The target is a putative two-component system sensor protein from Elizabethkingia anophelis that lacks a kinase domain; the sequence shown may be just one domain of it.

Target sequence: MSLNDQIKKDLIDFQLNSHFIYNTLNNIYASAVIKPEIVLEAVQSLANLFRYTSQEVDREFISIKTEMSYIKSFIFLEKLRLKNPGNVILIEEIEEDVLIPPMILIPFVENAFKHGDANDTNNPIFLKIEVKDRIVHFSQSNKIVIKQKDNKSGIRLESVISILKQNYANRWNLSIKKDLIYEVDLTIIAKT

The site combines a strand running from W172 to K178, a helix carrying L157, E158, I161 and K165, and the loop between them. The binder has 64 residues, so all higher numbers belong to the target.

Starting binder: RKILEITLFPDRVIIKFKKGKKIRFYFKDAKNYFEELKEFLKENGFDDEDLKYFFYNYFGLDYL

Here is the predicted structure of the unmutated complex.
Amino acid sequence: MSLNDQIKKDLIDFQLNSHFIYNTLNNIYASAVIKPEIVLEAVQSLANLFRYTSQEVDREFISIKTEMSYIKSFIFLEKLRLKNPGNVILIEEIEEDVLIPPMILIPFVENAFKHGDANDTNNPIFLKIEVKDRIVHFSQSNKIVIKQKDNKSGIRLESVISILKQNYANRWNLSIKKDLIYEVDLTIIAKT
Amino acid sequence: RKILEITLFPDRVIIKFKKGKKIRFYFKDAKNYFEELKEFLKENGFDDEDLKYFFYNYFGLDYL
């Protein structure tokens, strides 16, 4: 199985075979009673996740804005499940569009919600993406929660590293700090 | 063996430990990235359980 096929399979398994779909649909249903105006955005967000999987994940390169569109839709849906939705902070500072391989940022974000504690108000989930002068900086931090391993979910960082090696030669680095707070810092230099 | 930070470059890995010590490893062959990293960690005192924990914990790899 190729690297791209494995990453696509992992994304599909996360979306279809996990509790994600079940919980998302239940939360949309509950929202329709209390806040019907967000149902339209929730349905659009869910459709956007599936569109990415069916139309974008097989491409060699996509706009970074397409990757971020998936991430924003995913975050919107995850926030419906949270007691404190403001505990997830996303900062976008994209000064220019660049092309990236699909699924290079998404695994970090999905893993933050799977393995992190999104409800601890003292330790928010922070995500930041900066694009300037052909340089992509992606930063993430979240509090680590000890959870039982689930072999059917989560995207392996080995896959992300293999994508970086295949597409960026000497133009990337990835820092991982793991203490009380899990921190990721990814730098990619796009070709001109 | 308390690792604070791992920085991965195309040609090298830098490992910073909580006590401030920093080690640097340059790969000979980028195609064998993880295998060379495994051998380097063995040379720096990681036993099989340390390696299993390290690769699983940082990369999601199973080294049974």

The binder's first strand pairs with the target's strand, while its helices and loops meet the target's helix. All structures and binding effects described here are computer predictions, not laboratory measurements. The starting design is the first lead.

What happens with L8→A + Y56→F, when L8 rests against target I161, W172 and L174, and Y56 only grazes K149? The mutant ranks worse. It cannot be placed on the target with confidence, perhaps because alanine is too small to fill that hydrophobic patch.

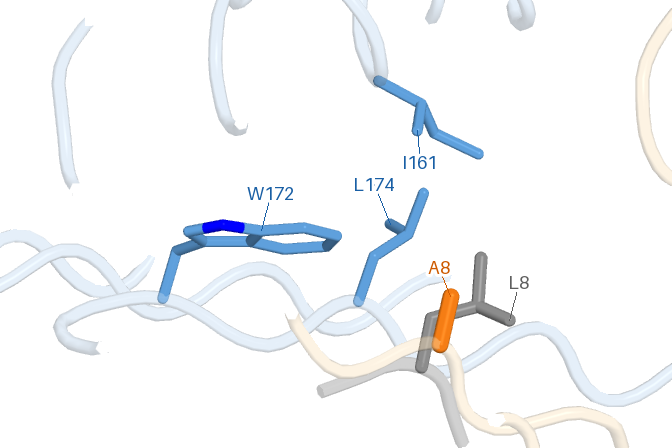
L8→A beside target I161, W172 and L174, with the old side chain gray, the new one orange and target residues blue. Each close-up shows one of several predicted models, with close polar atoms joined by dashes; the text goes by what most predictions agree on, which may be fewer bonds.

How does Y33→M + L61→I fare, given that Y33 leans on target K165 and L61 on E158? It ranks better and becomes the current lead. Both contacts survive, and M33 also reaches W172, though L8 loses touch with L174. Flexible methionine may fit beside the tryptophan more easily than a rigid ring, but I61 could share the credit.

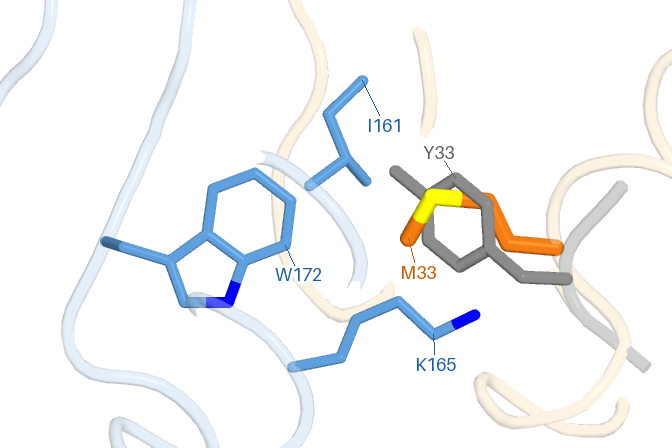
Y33→M near target I161, K165 and W172.

What about I6→V + L8→I + M33→I + F59→L, where I6 pairs with target I176, L8 touches I161 and W172, M33 touches K165 and W172, and F59 lies against I161 and I176? Predicted binding is weaker. Strand pairing holds, but I33 misses W172 and L59 gives up both hydrophobic contacts, plausible costs in a mutant with several changes.

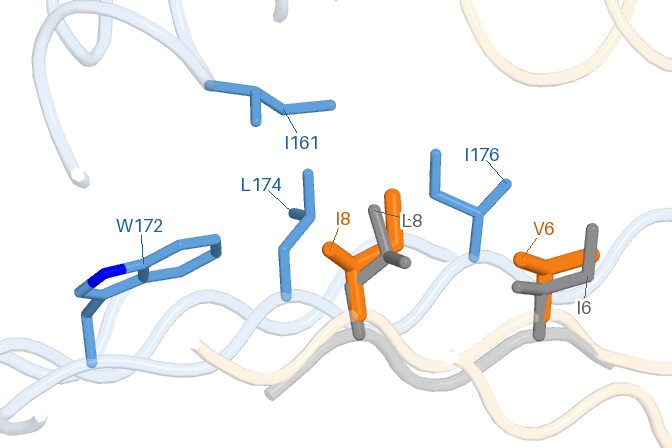
L8→I and I6→V with target I161, W172, L174 and I176.

L8 sits against target I161 and W172, while D62 has no lasting partner, so what does L8→I + D62→Y do? It ranks worse. Y62 gains hydrogen bonds to N151, but I8 loses I161, and M33 loses K165 and W172. Branching next to the backbone may suit position 8 poorly.

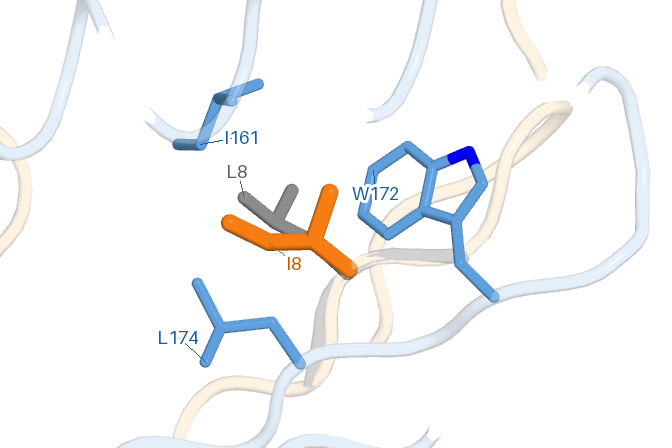
L8→I facing target I161, W172 and L174.

How does L4→W + N57→T compare, when L4 pairs with target K178 and touches D179, and N57 hydrogen-bonds to K178? The ranking holds about level. W4 keeps the pairing and adds contact with K177, while T57 touches K178 without hydrogen bonds. Either gains offset losses or neither matters much.

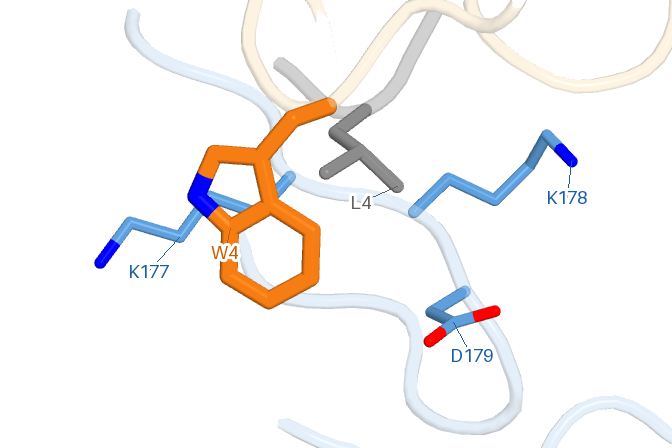
L4→W alongside target K177, K178 and D179.

What follows from F9→M + M33→W, with F9 resting on target N173 and M33 on K165 and W172? This mutant ranks worse than the current lead. M9 makes only glancing contacts, and W33 trades W172 for E158 and I161, while binder F34 loses I161. The bulky ring may crowd its neighbor, though F9's loss could also matter.

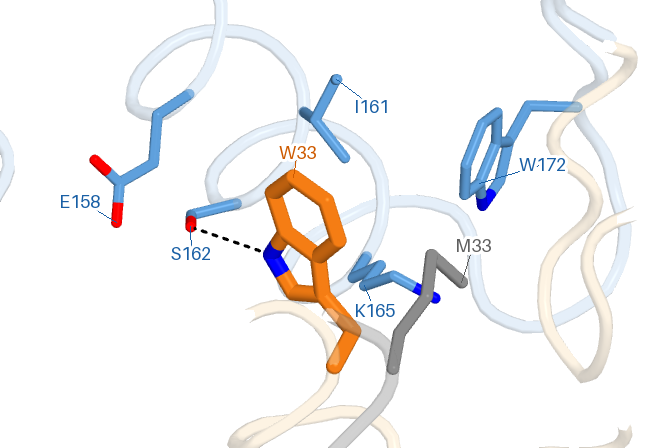
M33→W among target E158, I161, S162, K165 and W172.

What is the effect of E5→D + Y58→W, where E5 hydrogen-bonds to target S175 and touches K177, and Y58 covers I176 and K178? Predicted binding is essentially unchanged. The shorter D5 loses the hydrogen bond, and the larger W58 finds no new partner, suggesting some latitude at both positions.

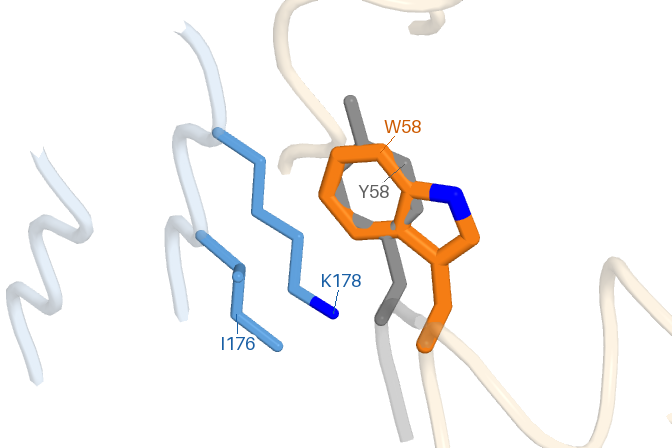
Y58→W next to target I176 and K178.

And I6→V + N57→D, given I6's backbone pairing with target I176 and N57's hydrogen bonds to K178? Predicted binding is stronger, making this the current lead. V6 pairs as before, and D57 forms a salt bridge with K178. Matching the lysine's positive charge is the likeliest explanation, although the mutations are not separated.

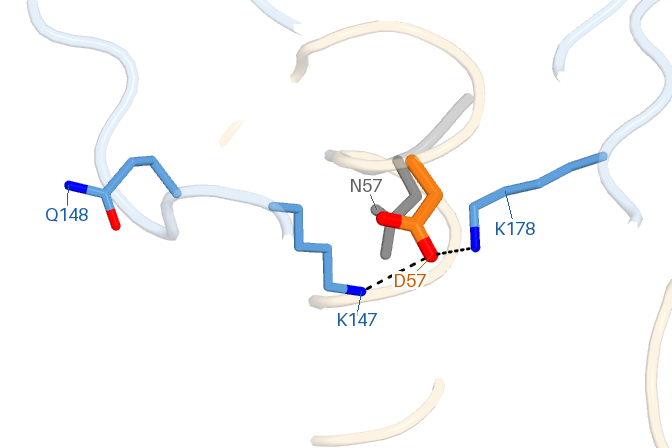
N57→D near target K147, Q148 and K178.

Where does I23→L + K31→D + Y58→F land, when I23 has no regular target contact, K31 brushes K165, and Y58 lies on I176 and K178? It ranks better and takes over as the current lead. F58 keeps those contacts and adds a backbone hydrogen bond to Y182. D31 still only brushes K165, but replacing a positive charge with a negative one near that lysine may help.

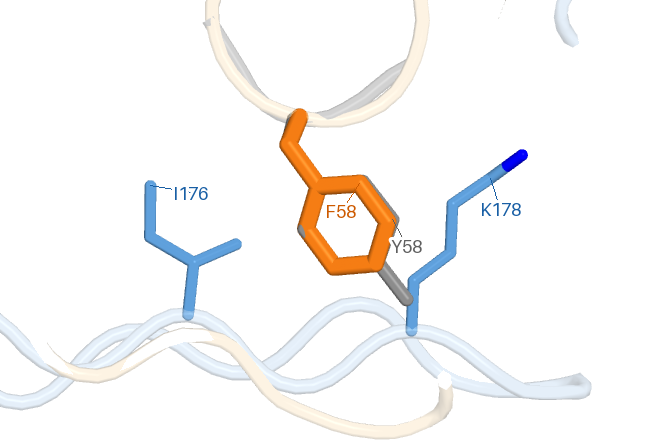
Y58→F against target I176 and K178.

What comes of I3→V + L37→M + D50→E + F58→N, where I3 skims target K178, L37 and D50 have no lasting target partners, and F58 touches I176 and K178 and bonds to Y182? The mutant ranks better, and all four mutations pass into the current lead. N58 makes only faint contact, but F59 gains a backbone hydrogen bond to E158, and Y63 now touches and hydrogen-bonds to E158 too. Removing the ring may let the binder's tail settle differently; the contacts reveal no role for the other mutations.

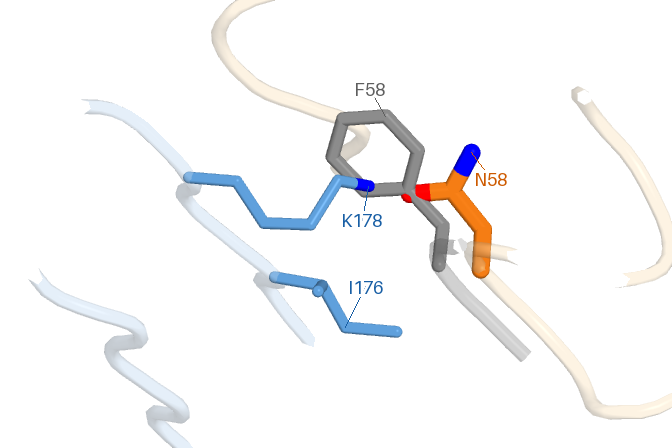
F58→N beside target I176 and K178.

With D31 just reaching target K165 and Y63 bonded to E158, how does D31→N + Y63→K perform? It ranks about the same. N31 remains peripheral and K63 finds no stable partner, so neither the negative charge at 31 nor the tyrosine's bond looks essential.

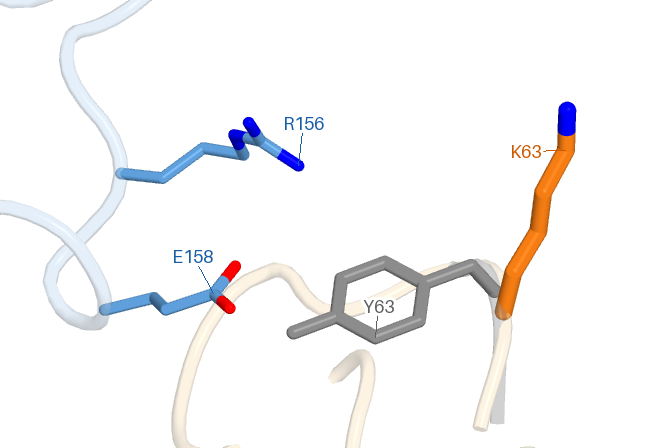
Y63→K near target R156 and E158.

What does E5→R + F9→L + P10→A + Y63→F bring, when E5 meets target S175 and K177, F9 meets N173, P10 nestles against A169, N170 and W172, and Y63 bonds to E158? It ranks worse. L9 keeps its contact, but R5 puts a positive charge near K177, A10 loses A169, and F63 leaves E158. Repulsion and a looser fit at the loop are both plausible causes.

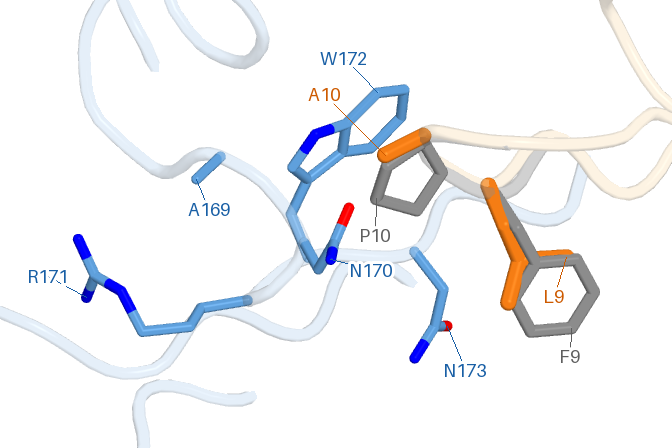
P10→A and F9→L along target A169, N170, R171, W172 and N173.

How about P10→G + A30→P, with P10 against target A169, N170 and W172, and A30's backbone bonded to K165? Predicted binding is far weaker. P30 keeps the bond, but G10 hardly reaches the target, and T7 loses S175. Glycine removes both proline's contact surface and its rigidity, which may loosen the adjoining strand.

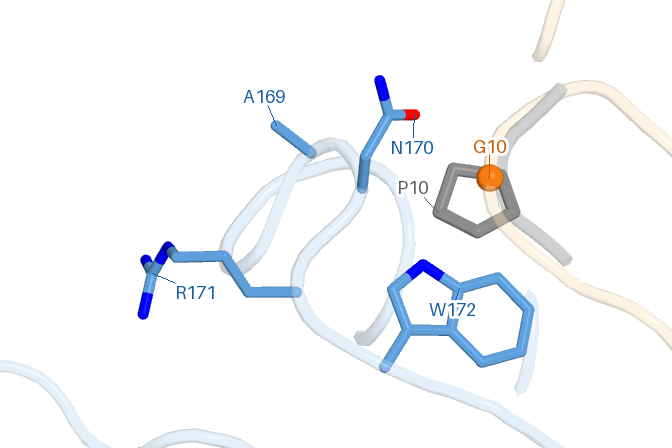
P10→G opposite target A169, N170, R171 and W172.

What changes with A30→P + D47→S, where A30 bonds to target K165 and D47 has no persistent contact? The ranking scarcely moves. P30 again keeps the backbone bond and S47 stays uninvolved, which points to glycine as the previous mutant's problem.

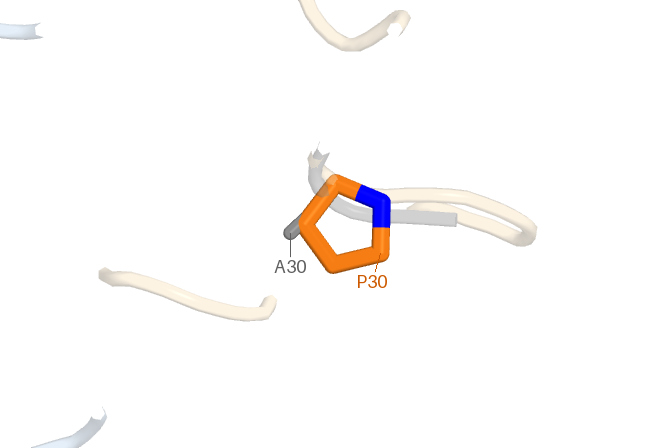
A30→P, with no target residue near enough to be drawn.

How does P10→G + F40→L turn out, given P10's place against target A169, N170 and W172, and F40's lack of regular target contact? It ranks far worse. G10 makes only slight contact, T7 again loses S175, and A30 loses its bond to K165. The same large drop with a different companion mutation strongly implicates the missing proline.

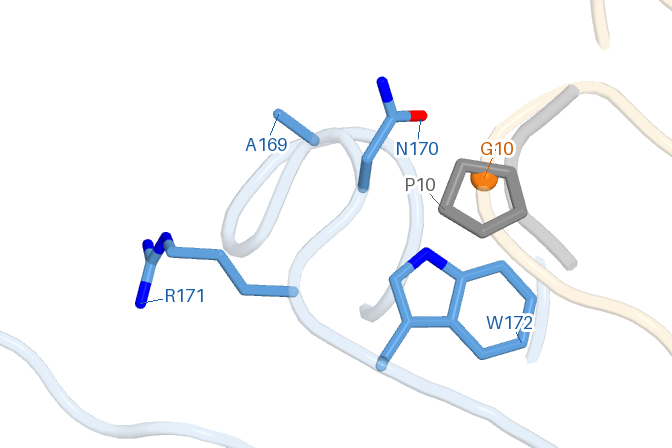
P10→G by target A169, N170, R171 and W172.

What results from L4→I + L8→F + I61→R, when L4 meets target K178 and D179, L8 meets I161 and W172, and I61 meets E158? Predicted binding is much weaker. I4 behaves like leucine, F8 adds L174, and R61 forms a salt bridge with E158 but sits near the positive R156. F59 also loses its backbone bond to L157. Crowding by F8 or repulsion at R61 may outweigh the new contacts.

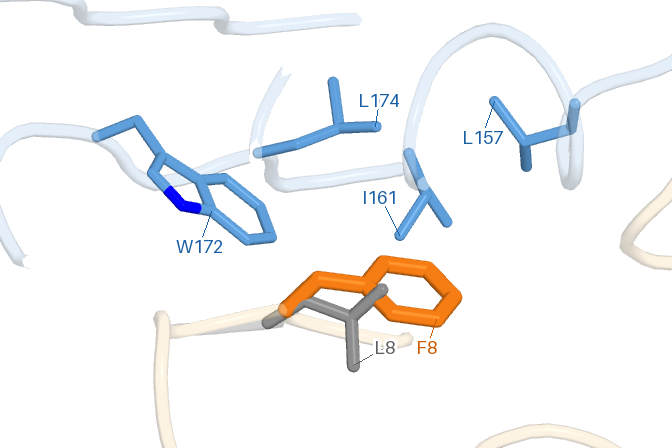
L8→F amid target L157, I161, W172 and L174.

The best design overall is the lead that introduced N58. It ranks far better than the start, has a confidently predicted interface, and carries I3→V + I6→V + I23→L + K31→D + Y33→M + L37→M + D50→E + N57→D + Y58→N + L61→I.

Final binder: RKVLEVTLFPDRVIIKFKKGKKLRFYFKDADNMFEEMKEFLKENGFDDEELKYFFYDNFGIDYL

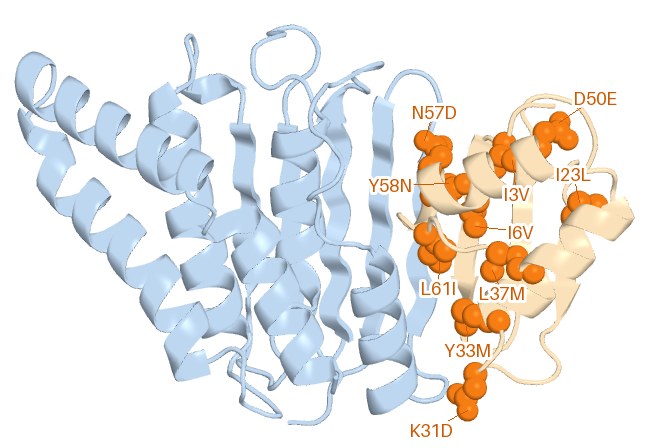
The whole final complex, with the target pale blue, the binder pale orange and side chains that differ from the start as orange spheres.

For this target, the predictions favor a binder strand whose positions 4, 6 and 8 pair with target K178, I176 and L174, followed by proline at 10 against A169, N170 and W172. They favor leucine at 8 and methionine at 33 beside target W172, with F34 and F59 covering I161. Around that hydrophobic center, they favor aspartate at 57 for target K178, isoleucine at 61 against E158, and backbone hydrogen bonds from 59 to L157 and E158. Position 58 needs no aromatic ring, and 30, 31 and 63 appear tolerant.

Glycine at 10 is the clearest thing to avoid. Smaller, beta-branched or aromatic replacements for L8, isoleucine or tryptophan at 33, leucine at 59, and arginine near target K177 or R156 also accompany weaker predicted binding, though always alongside other mutations.